Designing a minibinder against a Pseudomonas phage tail protein

The target is a phage tail protein from the Pseudomonas aeruginosa group, possibly a single domain of it: MPIYYSDSLSGFIDSDLQSVPVDAVPVDQETHKALLCGQSGANEISMSAGGVLSLKERSRSPLDLAAGERAWRDGELLKTDCFTIRHREELELGVKTTLTSVEFHELLSYRQRLREWPETEDFPMGSERPQTPSCISSAFE

The starting binder is: SEERAILQAFDLMRRTIDFDMSADQFARLYQVARQNNGGNLDFFFRLLALNDPGFQRLYRDYLAGKGREKFQRLYDRMRDILEDYFDQ

Modelled complex:
Amino acid sequence: MPIYYSDSLSGFIDSDLQSVPVDAVPVDQETHKALLCGQSGANEISMSAGGVLSLKERSRSPLDLAAGERAWRDGELLKTDCFTIRHREELELGVKTTLTSVEFHELLSYRQRLREWPETEDFPMGSERPQTPSCISSAFE
Amino acid sequence: SEERAILQAFDLMRRTIDFDMSADQFARLYQVARQNNGGNLDFFFRLLALNDPGFQRLYRDYLAGKGREKFQRLYDRMRDILEDYFDQ
């Protein structure tokens, strides 16, 4: 069982692949699995002075927050692509559009606010995200 | 720069998979892989798989012959970002 946890590296290492830091403690396979599965965006692994591993609430760095907000923004642009394509196809075919002209303009404005989100003063505060237009909120449900 | 490349690689991982690792942990594990004898991108991926359940699933599936295209695209993009720093 060559798995160790190093508090100075904040991670599990394999002793077959590298030298083991002096602060590292051995970790059996069941403990490794339990800690890895318990680790999340909200929790991180902590080592006591006695070498006991546990989970504690993670303090999120600005880099982690920024990465999450960029991922959210990209996902929203991807999800709204279909609405823009559909509206333009409906206009080309001369059929009744799913979105009104006003709603489509709101959609395009939302997509522009999404593109600008990382340059906004409130970025990366997730509570200050561009608000989804009501016309799309209904469609996503 | 190497620091920017690390951040770009981290962002790519977070955008591509359910990646729970913090940016600080990612950077520390990168330095472990970078400084180890024979350190390379494959060693870094093995270290990431040891430390993140989302990536561990993707890596394990790849070794079993599943999801090869998704993994290969991630691997190629990570290589483009980082390989110059592992070229030792």
């Amino acid at each position: 069982m060559p798995i160790y946890y190093s508090d100075s590296l904040s991670g599990f290492i394999d002793s077959d692949l590298q030298s083991v830091p002096v602060d590292a403690v051995p970790v059996d396979q069941e403990t490794h699995k339990a800690l890895l599965c318990g680790q999340s965006g909200a929790n991180e692994i902590s080592m006591s002075a006695g070498g006991v591993l546990s989970l504690k609430e993670r303090s999120r760095s600005p880099l982690d927050l920024a990465a999450g907000e960029r991922a959210w923004r990209d996902g929203e642009l991807l999800k709204t692509d279909c609405f823009t394509i559909r509206h333009r196809e409906e206009l080309e075919l001369g059929v009744k559009t799913t979105l009104t002209s006003v709603e489509f303009h709101e959609l395009l404005s939302y997509r522009q606010r999404l593109r600008e989100w990382p340059e906004t003063e409130d970025f990366p505060m997730g509570s200050e995200r561009p608000q989804t237009p009501s016309c799309i909120s209904s469609a996503f449900e | 720069s190497e620091e920017r490349a690390i951040l770009q690689a981290f962002d790519l991982m977070r955008r591509t998979i359910d990646f729970d690792m913090s940016a600080d942990q990612f950077a520390r594990l990168y330095q472990v892989a970078r400084q180890n004898n024979g350190g390379n991108l494959d060693f870094f991926f093995r270290l990431l798989a040891l430390n993140d359940p989302g990536f561990q699933r993707l890596y394990r599936d790849y070794l079993a012959g599943k999801g090869r295209e998704k993994f290969q695209r991630l691997y190629d993009r990570m290589r483009d970002i980082l390989e110059d720093y592992f070229d030792q």

Every structure and effect described here comes from a computational prediction, and none is measured.

Round 1 puts glutamine in place of the binder's Asn51, and is predicted to impair binding. Asn51, on helix 3, lies against target Gly11 and Phe12, hydrogen bonds to the Phe12 backbone, and uses its own backbone to bond with Gln39. The variant cannot be placed reliably on the target. Glutamine carries the same amide one carbon further out, so length may matter here.

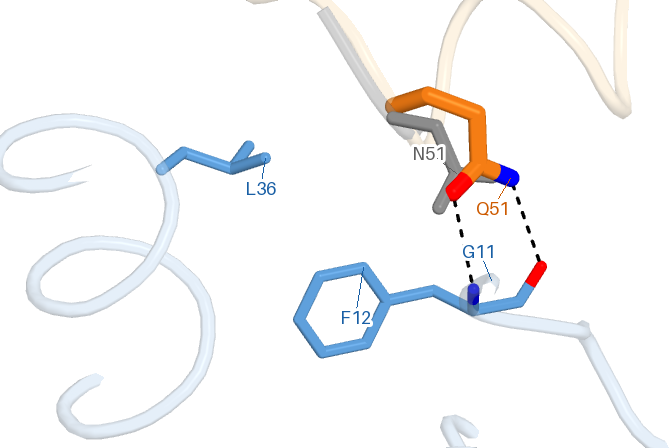
Glutamine in place of Asn51 near target Gly11, Phe12 and Leu36, with the old side chain gray, the new one orange and target residues blue. The close-ups each come from a single predicted structure, whose polar contacts are dashed; the discussion ignores those that don't recur across predictions.

Round 2 tries glutamate in place of Gln25, on the binder's helix 2, and tryptophan in place of Asp52, in a loop. Predicted binding is impaired. Gln25 hydrogen bonds to the backbone of target Ser10, while Asp52 only grazes target Leu36. One swap removes a hydrogen bond donor and the other adds bulk, but with no dependable structure, neither can be singled out.

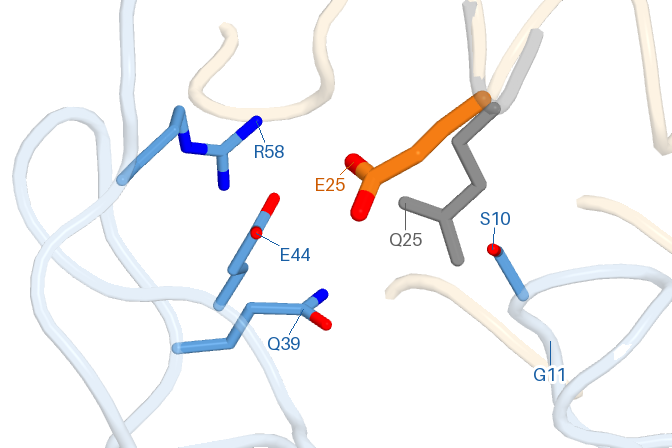
Glutamate in place of Gln25, laid onto the earlier pose, near target Ser10, Gly11, Gln39, Glu44 and Arg58.

In round 3, arginine in place of the binder's Asn51 is predicted to impair binding. The variant's position is too uncertain to read contacts from. A long, charged side chain plausibly fits poorly where a short amide meets the target's strand.

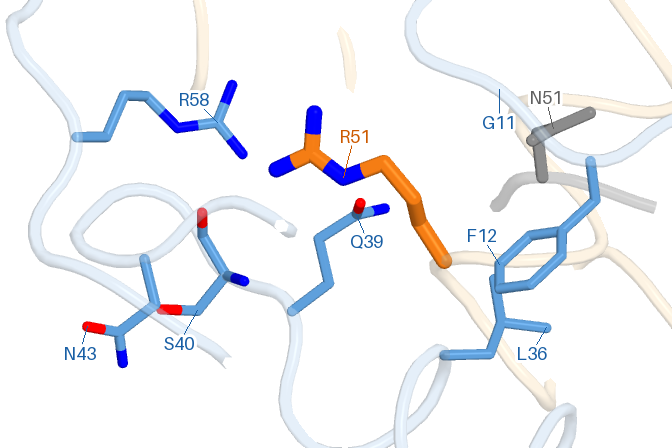
Arginine in place of Asn51, laid onto the earlier pose, near target Gly11, Phe12, Leu36, Gln39, Ser40, Asn43 and Arg58.

Round 4 combines asparagine in place of the binder's Gln25 with glutamate in place of Asn51, and the pair is predicted to impair binding. No trustworthy arrangement emerges. Both original amides bond to the target's backbone, so shortening one or making the other an acid could be responsible. The starting design remains the running best.

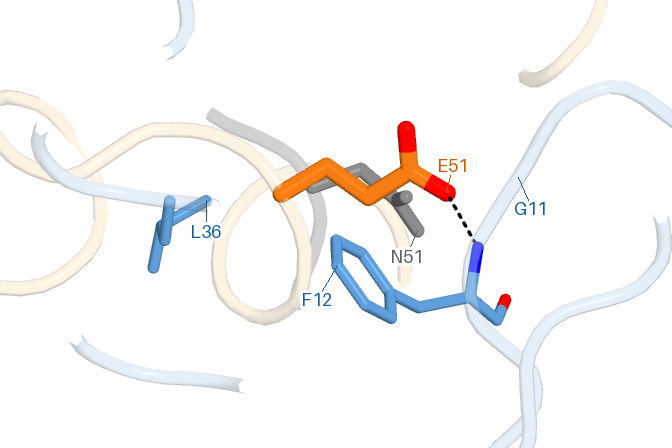
Glutamate in place of Asn51 near target Gly11, Phe12 and Leu36.

Round 5 places leucine in place of Pro53, on the binder's helix 4, and is predicted to improve binding. Proline rests on target Leu36, whereas leucine reaches both Leu36 and Cys37, probably covering more of this nonpolar patch. Elsewhere, binder Arg14 is no longer close to the like charge of target Arg60. This design becomes the running best.

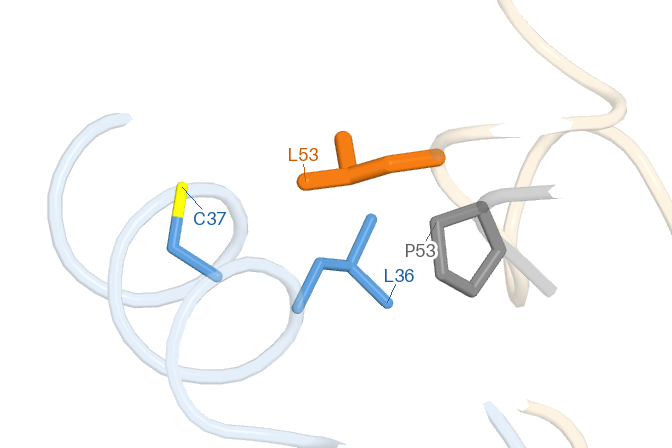
Leucine in place of Pro53 near target Leu36 and Cys37.

Round 6 brings isoleucine in place of the binder's Phe10 and asparagine in place of Leu50, leaving predicted binding about the same. On helix 1, Phe10 brushes target Ala67, and isoleucine finds no lasting contact. On helix 3, Leu50 sits against target Ile3, Phe12, Ile13 and Asp14. Asparagine keeps Phe12 and the backbone bond to His32, and hydrogen bonds to Asp14, so a polar contact may offset lost packing. Neither swap is kept.

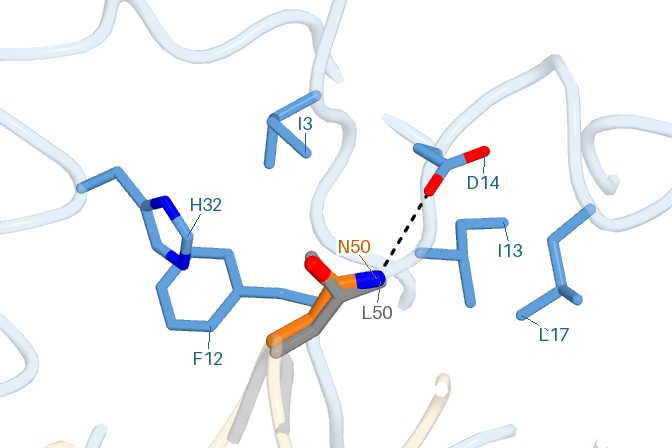
Asparagine in place of Leu50 near target Ile3, Phe12, Ile13, Asp14, Leu17 and His32.

With asparagine in place of Leu47 on the binder's helix 3, round 7 is predicted to impair binding. Leucine lightly touches target Phe12, Ile13 and Gln18, and asparagine retains only a faint contact with Gln18. Even loose nonpolar cover may be useful here, or leucine may support the binder's own fold.

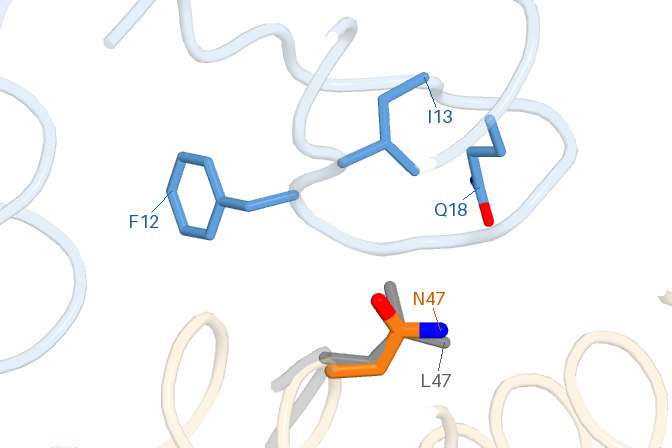
Asparagine in place of Leu47 near target Phe12, Ile13 and Gln18.

Round 8 tests aspartate in place of the binder's Gln25, which is predicted to impair binding. The hydrogen bond to the target's Ser10 backbone gives way to a salt bridge with Arg58, and the binder shifts. Binder Arg28 gains bonds to the target backbone, but binder Asp20 and Ala23 lose their backbone bonds to target Arg58 and Asp64. The salt bridge apparently does not repay the rearrangement.

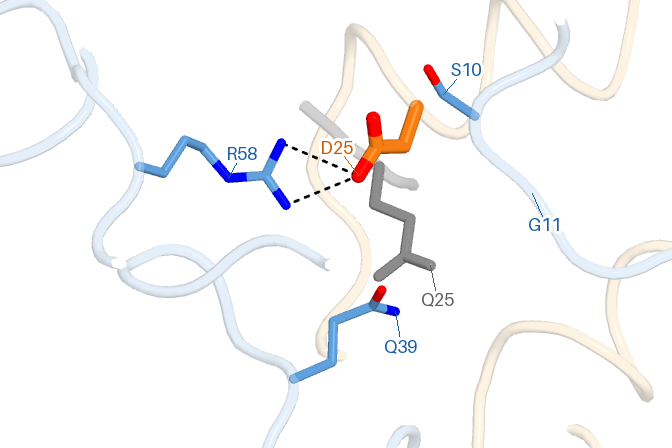
Aspartate in place of Gln25 near target Ser10, Gly11, Gln39 and Arg58.

Round 9 introduces aspartate in place of the binder's Gln8 and leucine in place of Met21, and is predicted to improve binding greatly. Gln8, on helix 1, has no regular partner, whereas aspartate forms a salt bridge with target Arg70. Binder Asp11 now pairs with Arg70 too, and binder Glu3 settles against target Leu63. At loop position 21, a glancing contact merely moves from target Arg58 to Gln39. Charge pairing is the likelier explanation, though the swaps are not tested separately. Both enter the running best.

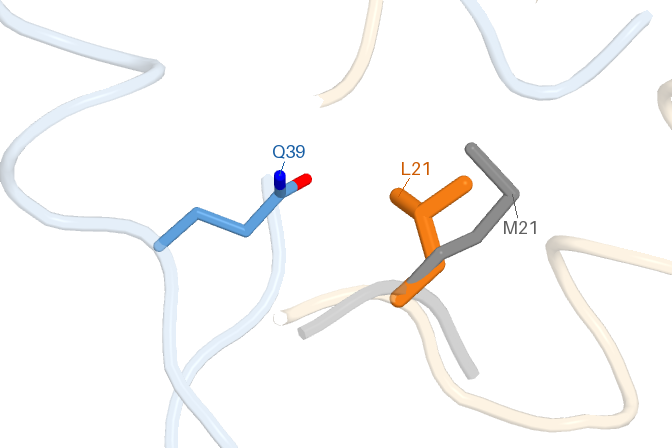
Leucine in place of Met21 near target Gln39.

In round 10, alanine in place of the binder's Leu7 is predicted to impair binding severely. Leucine lies against target Leu63, Ala67 and Arg70, and alanine holds none of them. The binder also loses the salt bridges from Asp8 to target Arg70 and from Arg4 to target Glu119. Leu7 seems to anchor helix 1 so that its charged neighbors can reach their partners.

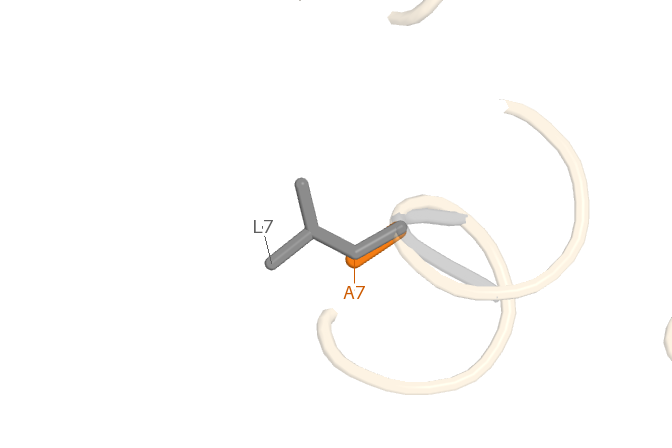
Alanine in place of Leu7, with the old binder laid onto the new pose and no target residue close enough to be drawn.

Round 11 has glutamine in place of both Asn51 and Leu63 of the binder, and the prediction is impaired binding. Gln51 reproduces the contacts of asparagine with target Gly11, Phe12 and Gln39. Binder position 63, on helix 4, has no lasting target contact before or after. The contacts do not explain the loss.

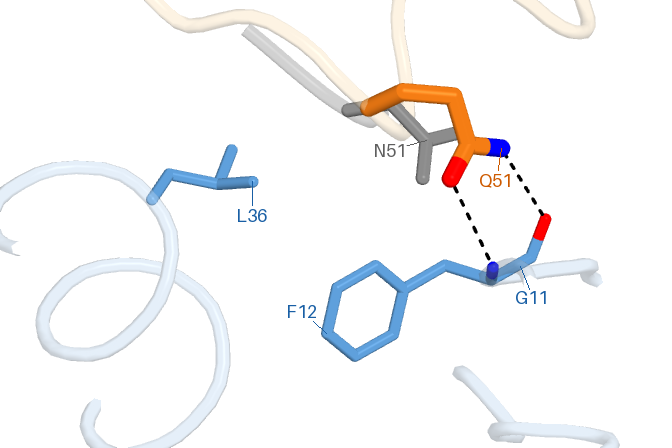
Glutamine in place of Asn51 near target Gly11, Phe12 and Leu36.

Glutamate in place of Asp24, on the binder's helix 2, is the swap in round 12, and it is predicted to impair binding sharply. Both residues rest on target Ser61, but the backbone bond to target Asp64 disappears. Helix 1 also loses contacts, including the salt bridge from binder Asp8 to target Arg70. Since the charge is unchanged, the extra length probably disturbs how the binder sits.

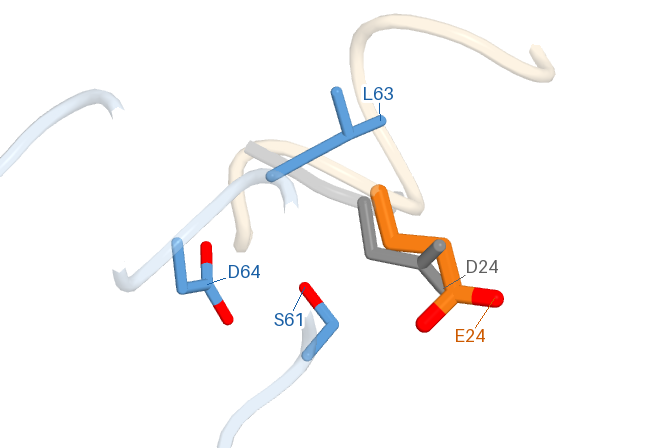
Glutamate in place of Asp24 near target Ser61, Leu63 and Asp64.

Round 13 pairs serine in place of the binder's Asp20 with arginine in place of Leu29, and is predicted to improve binding. In the loop, Asp20 leans on target Gln39 and Ser40 and bonds through its backbone to Arg58. Serine trades these for a backbone-to-backbone hydrogen bond with Gly41. On helix 2, Leu29 only skims the target, whereas arginine, a good donor, bonds to the backbone of target Leu9 and Ser10. Binder Ser22 also gains a bond to target Asp64. Either swap could account for the gain, and both join the running best.

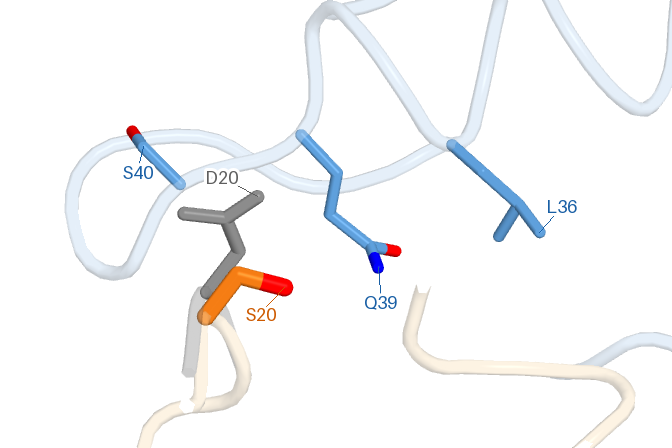
Serine in place of Asp20 near target Leu36, Gln39 and Ser40.

Round 14 uses glutamine in place of the binder's Asn51 and glycine in place of Glu83. The change is predicted to impair binding. Gln51 keeps the bonds to target Phe12 and Gln39, and position 83, on helix 5, has no steady contact either way. However, binder Ser20 loses its bond to target Gly41. The longer amide might nudge the binder, or glycine might loosen its helix.

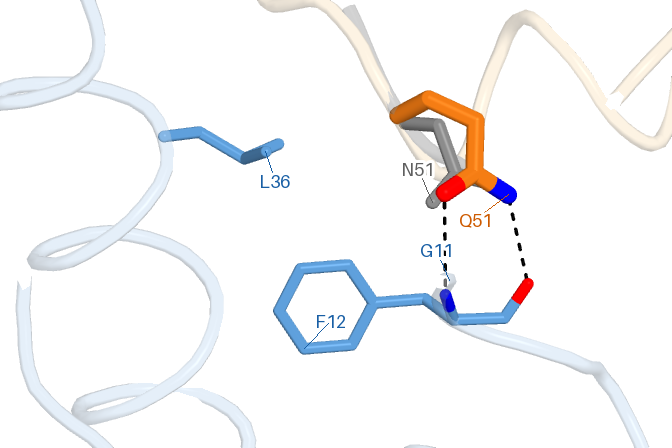
Glutamine in place of Asn51 near target Gly11, Phe12 and Leu36.

Round 15, with leucine in place of the binder's Phe10 and tryptophan in place of Phe43, is predicted to impair binding greatly. Position 10 loses contact with target Ala67. On helix 3, Phe43 fits against target Leu17 and Gln18, while tryptophan only grazes Leu17. The bonds from binder Asp11 to target Arg70 and from binder Ser20 to target Gly41 also go. Round 6 tolerates losing Phe10, which casts suspicion on the larger ring at 43 without isolating it.

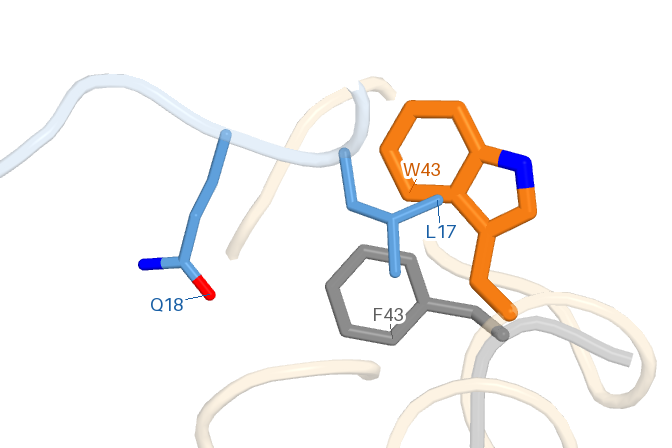
Tryptophan in place of Phe43 near target Leu17 and Gln18.

In round 16, glutamate in place of the binder's Asp8 and glycine in place of Glu83 are together predicted to impair binding. The salt bridge with target Arg70 fades to a slight touch, suggesting that the shorter acid is better positioned. Position 83 still has no steady contact, but binder Ser20 again loses its bond to target Gly41, so glycine may contribute.

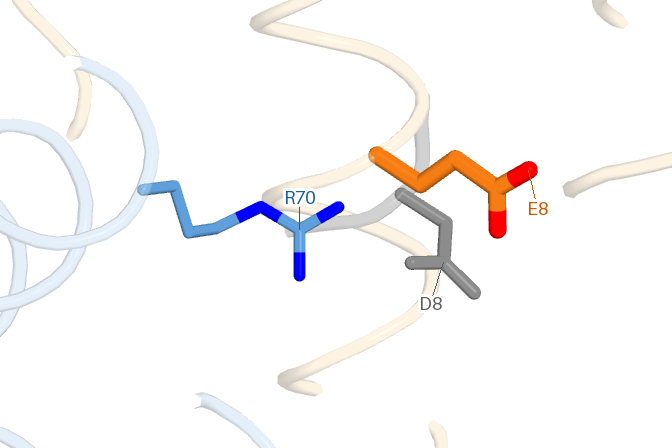
Glutamate in place of Asp8 near target Arg70.

The best design overall comes from round 13 and carries Asp8, Ser20, Leu21, Arg29 and Leu53. Its interface is modelled with confidence, and it is predicted to bind far better than the starting design.

Its sequence is: SEERAILDAFDLMRRTIDFSLSADQFARRYQVARQNNGGNLDFFFRLLALNDLGFQRLYRDYLAGKGREKFQRLYDRMRDILEDYFDQ

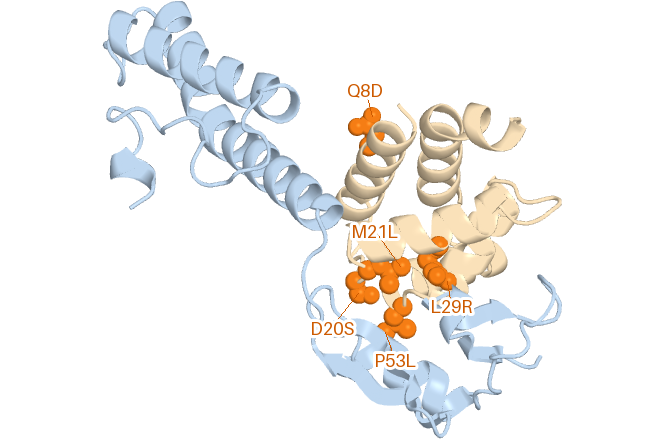
The whole final complex, with the target pale blue, the binder pale orange and side chains that differ from the start as orange spheres.

Against this target, the predictions favor a nonpolar anchor flanked by short acids on helix 1: binder Leu7 on target Leu63, Ala67 and Arg70, with binder Asp8 and Asp11 pairing with Arg70. They also favor leucine at binder position 53 to cover target Leu36 and Cys37, leucine at 47, and retaining Phe43 against target Leu17 and Gln18. Position 50 appears to accept either leucine or asparagine.

Much of the remaining interface involves backbone hydrogen bonds. The favored binder residues are Asn51 at target Phe12 and Gln39, Asp24 at target Asp64, and Gln25, which ends up at target Asn43. As a pair, binder Ser20 at target Gly41 and Arg29 at target Leu9 and Ser10 are favored too. The predictions argue against shrinking Leu7, making position 47 polar, placing an acid at 25, or lengthening residue 24 or 51. Less certainly, since they are tried only alongside other swaps, they also discourage glutamate at 8, tryptophan at 43 and glycine at 83.